The starting design is a 113-residue nanobody that sits against helices and neighbouring strands and loops of its target, a bacterial antibiotic biosynthesis monooxygenase.

Target: MLGREEEGILMFVVVAKIKAKAGKGDELAEVFKRLVDYVTENEADTLTYICSRSSKNPDEFVFFERYVNEKAFQDHTSSQQFIEMAAAMQGMVEGPVEMDTYQEIAGKF

Starting design: QVQLQESGGGLVQAGGSLRLSCAASGNPFKLLTLGWYRQAPGKEREFVAAISIYLTTLYADSVKGRFTISRDNAKNTVYLQMNSLKPEDTAVYYCASVYNNYWGQGTQVTVSS

Here is the predicted structure of the unmutated complex.
């Protein structure tokens, strides 16, 4: 049985769903792999950053992201490298990114 | 949900200046990085500039030194100061939520020779 996290320390979770434009799924997947590599190498406060491709629709992707706090998410979205990657992939994405935020309450890691 | 509303477009002579504004509202987590794209007739939409909530900026090479992006975080408003305008800057300019792929309606900028 694990205890509660210390008061004032909460993991901040983001789930983002992204749909590729028709025919751009494989190309977008390669961009996402490079993004995950960048995050892995550079963002100590991004604790989890997983891109998954839908088993039903190869043009649909989901990111599951865990940050030490909200500031870490703000840092992630404010870096020069992330802005460059986001700007470059605009032509491959269909419609808005569907994103929601959550407070972590329990998990097995 | 995000709303982005551009203003400040118009007709200006080559060498002149314009300042565009974009009022942003909605989920603050979708407004962390805002920017401008433009689309000239017969061309694809192209990136112009972006600014994060920490004021980190990125510019397209074609506008560096002439355009300045800024933002007022208290108002969630982003500005594009466009100086030394050229006829090739003629386009519809769109405000965008860069990470979340939300777009405004666009504002026309026309630069006459």
């Amino acid at each position: 049985m694990l205890g509660r996290e210390e008061e004032g320390i909460l993991m901040f979770v983001v789930v983002a769903k992204i749909k590729a434009k028709a025919g751009k799924g494989d190309e977008l997947a390669e961009v996402f792999k490079r993004l995950v590599d960048y995050v892995t190498e550079n963002e100590a406060d991004t604790l989890t950053y997983i891109c998954s491709r839908s088993s039903k629709n190869p043009d649909e992707f989901v990111f599951f992201e865990r940050y030490v706090n909200e500031k870490a998410f703000q840092d992630h979205t404010s870096s020069q490298q992330f802005i460059e990657m986001a700007a470059a992939m605009q032509g491959m994405v269909e419609g808005p990114v569907e994103m929601d935020t959550y407070q972590e309450i329990a998990g097995k890691f | 949900q995000v709303q982005l509303q551009e203003s400040g477009g118009g007709l200006v002579q080559a060498g002149g200046s314009l300042r565009l504004s974009c009022a942003a509202s909605g989920n603050p987590f979708k407004l962390l990085t805002l920017g401008w794209y433009r689309q000239a007739p017969g061309k694809e939409r192209e990136f112009v500039a972006a600014i994060s909530i920490y004021l980190t900026t990125l510019y397209a090479d074609s506008v560096k030194g002439r355009f300045t992006i800024s933002r007022d975080n208290a108002k969630n408003t982003v500005y594009l100061q466009m100086n030394s305008l050229k006829p090739e800057d003629t386009a519809v300019y769109y405000c965008a939520s860069v990470y979340n792929n939300y777009w405004g309606q666009g504002t026309q900028v026309t630069v006459s020779s």

Numbering runs sequentially along each chain and follows no antibody scheme. The binder's first variable loop, CDR1, rests against target Phe12, Phe73 and Met99. CDR2 covers the target's largely helical stretch from Gln74 to Glu84, while CDR3 reaches from target Phe82 to the loop around Pro96. Every structure and outcome here comes from computed models of the interface, not from measurement.

## Step 1: Lys30 to Leu

Which way does predicted affinity move with Lys30 to Leu? Downward, so the starting design remains the running best. Both CDR1 residues lie against Met99 on a target strand, and the contacts do not explain the loss.

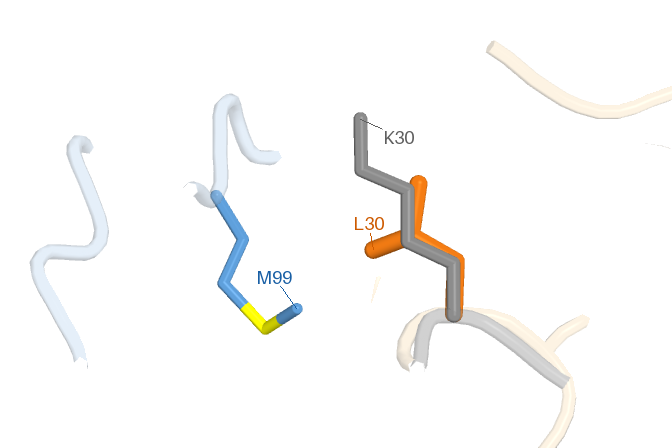
Lys30 to Leu beside target Met99, with the old side chain gray, the new one orange and the target blue. Each close-up shows one of several predicted models, with close polar atoms joined by dashes; only those that persist from model to model count as bonds in the text.

## Step 2: Tyr54 to Leu

What does Tyr54 to Leu do to the modelled strength of the complex? It strengthens it, and the edit joins the running best. In CDR2, tyrosine hydrogen-bonds to target Gln74 and Asp75. Leucine gives up those bonds but still rests against target Asp75 and Ser78.

Meanwhile, binder Ser52 and Thr56 gain hydrogen bonds to target Ser78, as does binder Tyr37 to the backbone of target Ala87. The smaller side chain may let the binder settle more closely.

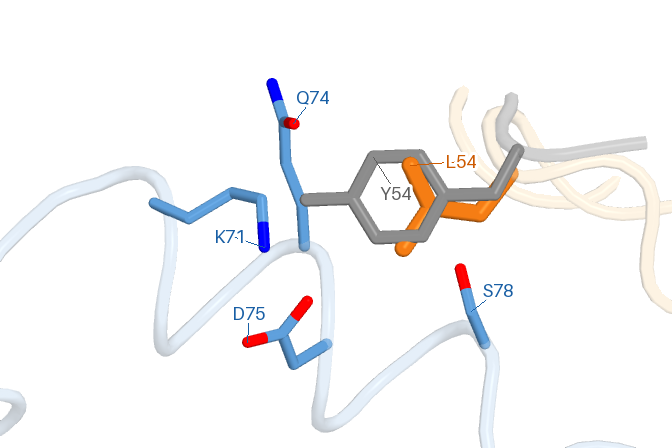
Tyr54 to Leu with target Lys71, Gln74, Asp75 and Ser78.

## Step 3: Tyr99 to Gly

Is the Tyr99 to Gly variant predicted to bind more strongly? No, it appears comparable, and Tyr99 stays. This CDR3 ring nestles among hydrophobic target residues, including Ile18, Phe82, Met85 and Met89, whereas glycine only grazes the patch. New hydrogen bonds from binder Ser97 to target Gln90 and from binder Asn101 to target Val93 may offset the loss.

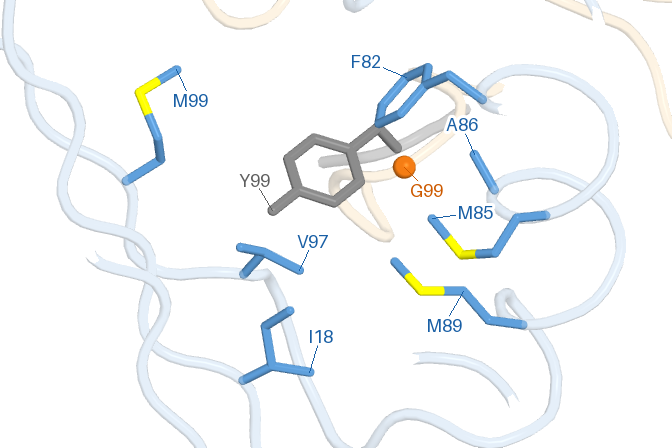
Tyr99 to Gly among target residues including Ile18, Phe82, Met85 and Met89.

## Step 4: Ile53 to Phe

Where does Ile53 to Phe take the computed affinity? It stays about level, so the edit is dropped. Both CDR2 side chains lean on target Gln74, and the ring finds no new partner, although binder Leu54 gains a backbone hydrogen bond to target Ser78.

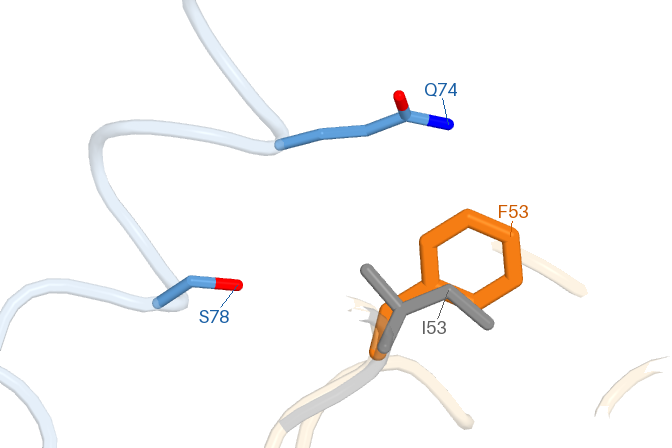
Ile53 to Phe near target Gln74 and Ser78.

## Step 5: Lys30 to Leu

With Leu54 in place, what does Lys30 to Leu do to predicted binding? It weakens it again, and Lys30 stays. Contact with target Met99 persists, but binder Thr56 loses target Ile83, and binder Tyr99 loses target Ile18 and Met89. Other contacts form, so the cause is uncertain, but a hydrophobic neighbour alone seems insufficient reason to favor leucine.

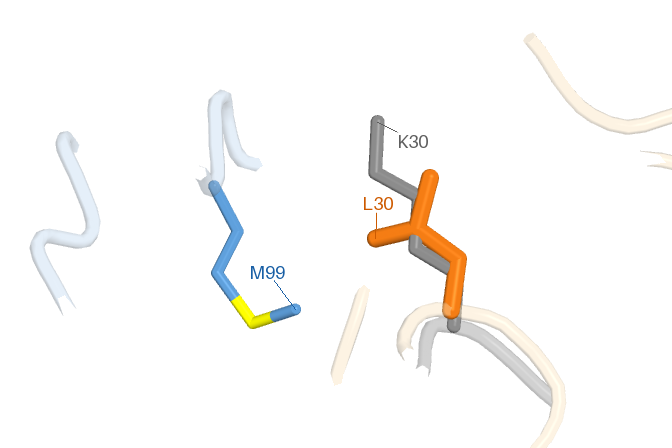
Lys30 to Leu next to target Met99.

## Step 6: Tyr99 to Phe

Is Tyr99 to Phe expected to tighten binding? No, it looks much the same, and the running best is unchanged. Without its hydroxyl, the ring still meets target Ile18, Phe82, Ala86 and Met89, though it loses Met85 and Val97. As with glycine, the tyrosine appears replaceable.

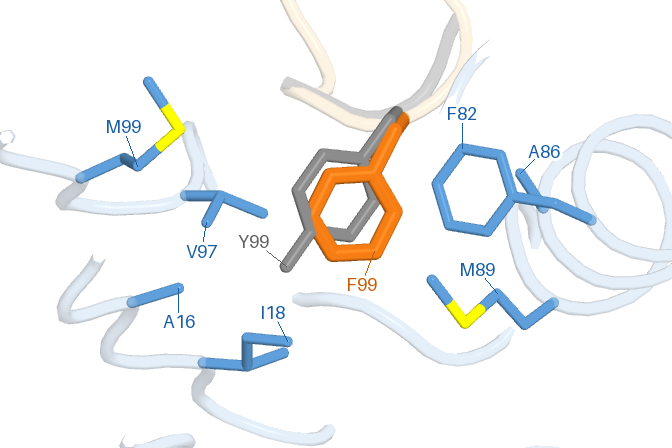
Tyr99 to Phe among target residues including Ile18, Phe82, Ala86 and Met89.

## Step 7: Ser52 to Tyr

In which direction does Ser52 to Tyr move predicted affinity? Sharply downward, so Ser52 is kept. This small CDR2 residue touches and hydrogen-bonds to target Ser78. With tyrosine, the binder cannot be placed reliably, which suggests that there is no room for a ring so close to the helix.

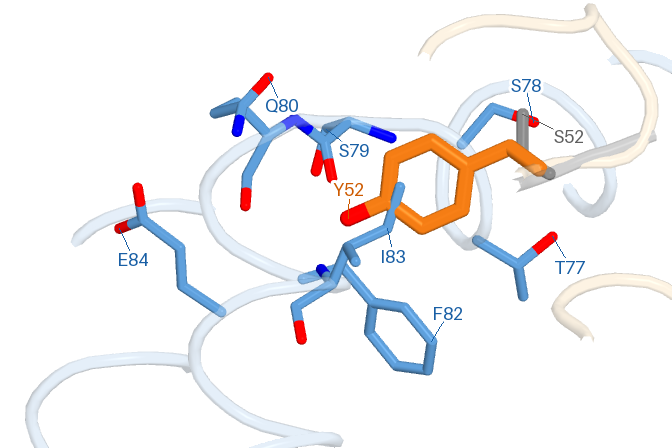
Ser52 to Tyr overlaid on the running best, near target Thr77, Ser78 and Ile83.

## Step 8: Val98 to Tyr

How does Val98 to Tyr affect the computed strength of the complex? It weakens it greatly, and the edit is discarded. Valine in CDR3 sits against target Ala86. Tyrosine makes no consistent contact and the binder docks differently, probably because the ring is too bulky for the original fit.

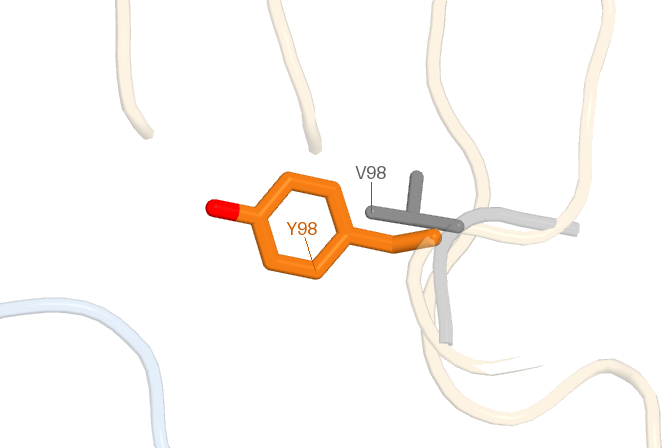
Val98 to Tyr, with the two binders superimposed.

## Step 9: Val98 to Leu

Is the Val98 to Leu variant predicted to hold the target more tightly? No, it appears similar, and Val98 stays. Leucine keeps target Ala86 and adds Ile83, while binder Tyr99 loses part of its hydrophobic patch. A modest increase in size seems tolerable here.

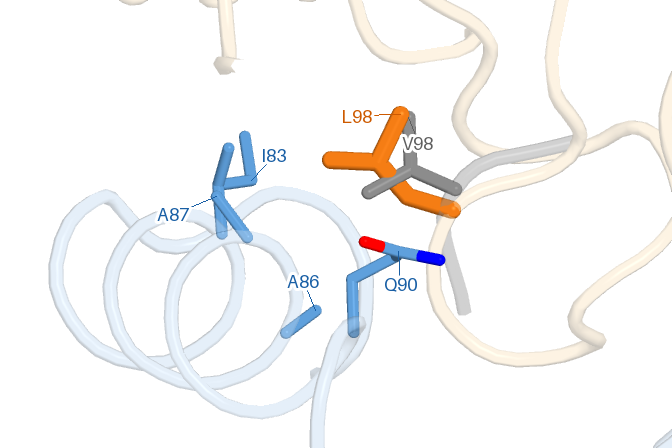
Val98 to Leu with target Ile83, Ala86, Ala87 and Gln90.

## Step 10: Thr56 to Asn

Which way does modelled affinity go with Thr56 to Asn? It hardly moves, so Thr56 remains. Asparagine loses contact with target Ile83 but preserves the hydrogen bond to the backbone of target Ser78, which may be what matters at this CDR2 position.

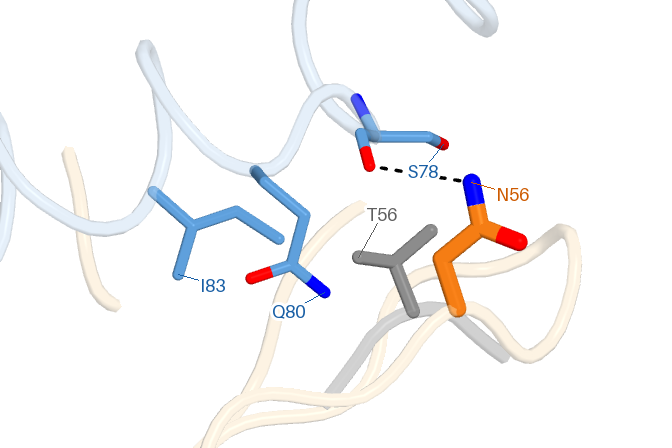
Thr56 to Asn beside target Ser78, Gln80 and Ile83.

## Step 11: Thr57 to Val

What does Thr57 to Val do to expected binding strength? Nothing notable, and the edit is left behind. Both CDR2 residues merely brush target Gln80, so exchanging a hydroxyl for a methyl changes little at the interface.

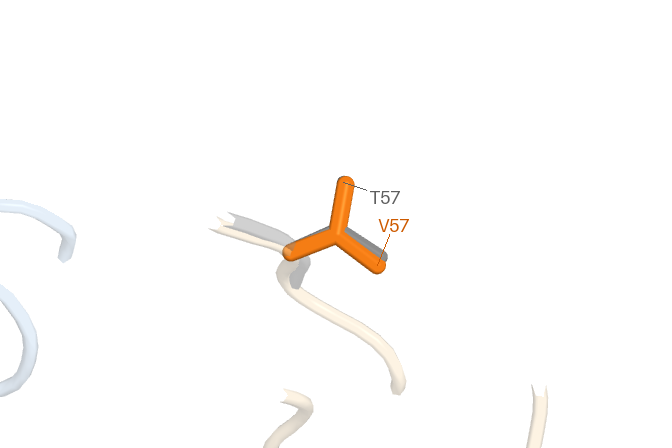
Thr57 to Val on the binder.

## Step 12: Ile53 to Thr

Is Ile53 to Thr predicted to improve binding? No, the variant appears weaker, and Ile53 stays. The smaller, polar threonine scarcely reaches target Gln74, and binder Phe29 loses target Phe12, Glu70 and Phe73, despite gains elsewhere. Since phenylalanine is tolerated at position 53, hydrophobic bulk there may help keep CDR1 seated.

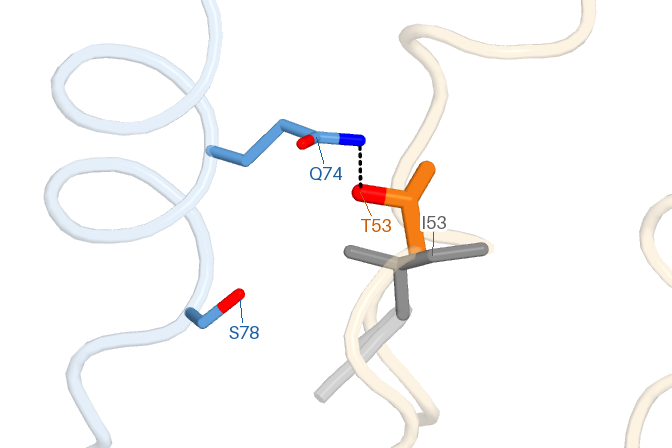
Ile53 to Thr near target Gln74 and Ser78.

## Step 13: Asn101 to Gln

Where does predicted affinity go with Asn101 to Gln? Upward, and the edit enters the running best. In CDR3, asparagine touches target Gly95 and hydrogen-bonds to its backbone. Glutamine instead lies against target Val93 and Pro96, while binder Arg45 gains contact with target Gln90. The extra methylene plausibly gives better reach across this nonpolar loop.

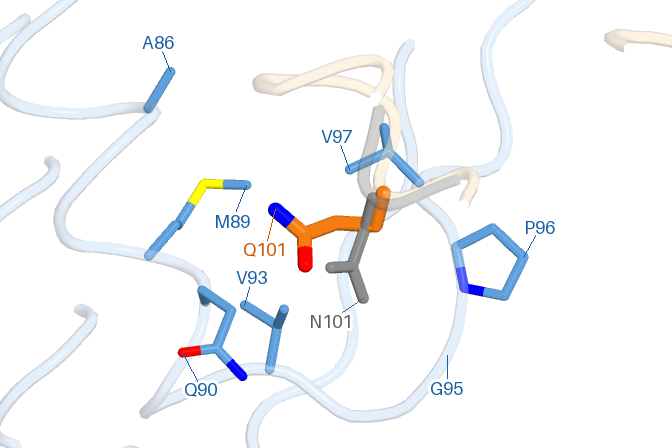
Asn101 to Gln near target Val93, Gly95 and Pro96.

## Step 14: Leu58 to Asp

What does Leu58 to Asp do to the modelled complex? It weakens it severely, so Leu58 is retained. This CDR2 leucine covers target Ile83 and Glu84. Aspartate holds no lasting contact, and the binder shifts position. A negative charge probably suits neither the hydrophobic isoleucine nor the acidic glutamate.

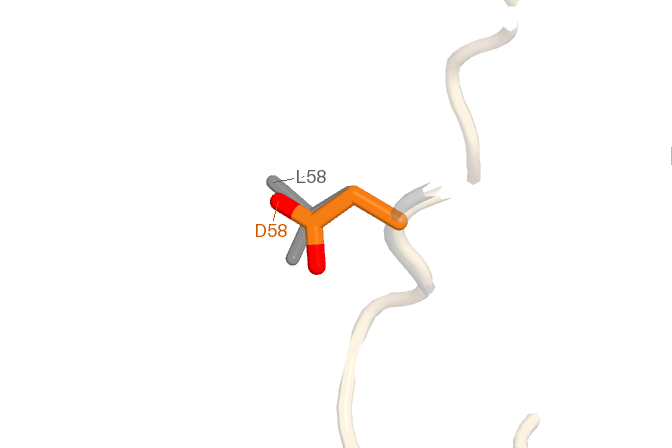
Leu58 to Asp, with the two binders superimposed.

## Step 15: Ala50 to Val

Is the Ala50 to Val variant predicted to bind more strongly? Yes, and it becomes the running best. Alanine in CDR2 hardly reaches target Ile83, whereas valine rests against it, probably filling a small hydrophobic gap. Binder Thr33 trades target Ile83 and its hydrogen bond to target Thr77 for contact with target Phe82, and binder Leu32 loses target Gln74.

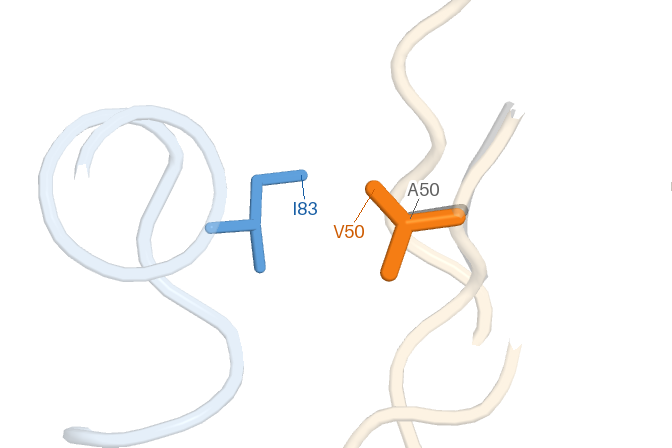
Ala50 to Val beside target Ile83.

## Step 16: Gln101 to Met

Which way does Gln101 to Met shift computed affinity? Neither way appreciably, so Gln101 stays. Methionine keeps target Val93 and exchanges Pro96 for Gly95, suggesting that length matters more here than the amide group.

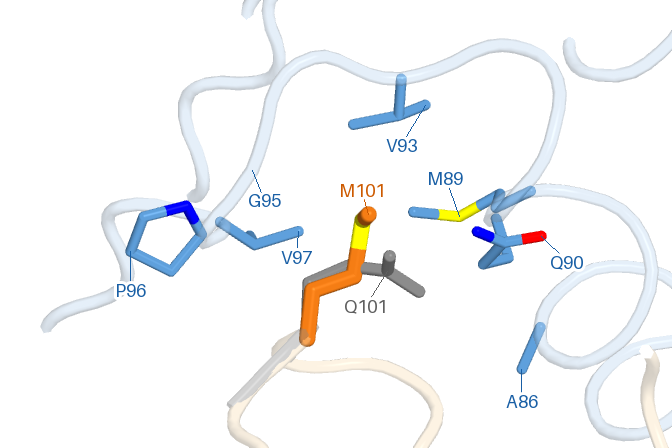
Gln101 to Met near target Val93, Gly95 and Pro96.

## Step 17: Thr57 to Ile

How does Thr57 to Ile change the predicted strength of the complex? Very little, and Thr57 remains. Either residue only skims target Gln80 and Ile83, so the added hydrophobic surface seems to go unused.

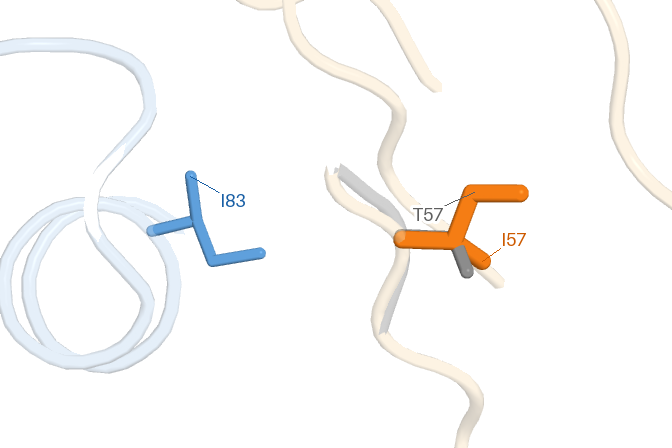
Thr57 to Ile near target Ile83.

## The overall best

The best design carries Ala50 to Val, Tyr54 to Leu and Asn101 to Gln. It is predicted to bind far better than the start, with a confidently modelled interface.

Final design: QVQLQESGGGLVQAGGSLRLSCAASGNPFKLLTLGWYRQAPGKEREFVAVISILLTTLYADSVKGRFTISRDNAKNTVYLQMNSLKPEDTAVYYCASVYNQYWGQGTQVTVSS

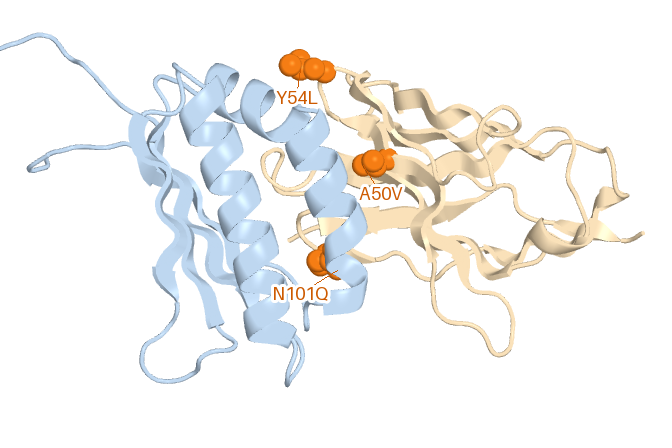
The final complex, with the target pale blue, the binder pale orange, and binder Val50, Leu54 and Gln101 as orange spheres.

## What this target wants

The predictions favor hydrophobic cover for target Ile83, supplied by binder Val50 and Leu58, and compact hydrogen-bonding residues at binder positions 52 and 56, facing target Ser78. Elsewhere on the binder, they favor hydrophobic bulk at 53, leucine over tyrosine at 54, an aliphatic residue at 98, and a long, flexible side chain at 101.

Binder Phe29 against target Phe12 and Phe73, the backbone hydrogen bond between binder Asn100 and target Val97, and framework contacts with target Ala87 and Gln90 also carry the modelled interface, though no edit tests them directly. Binder positions 57 and 99 tolerate the replacements tried, despite the broad contacts of Tyr99.

The predictions argue most strongly against tyrosine at binder position 52 or 98 and aspartate at 58, and they also disfavor threonine at 53 and leucine in place of Lys30.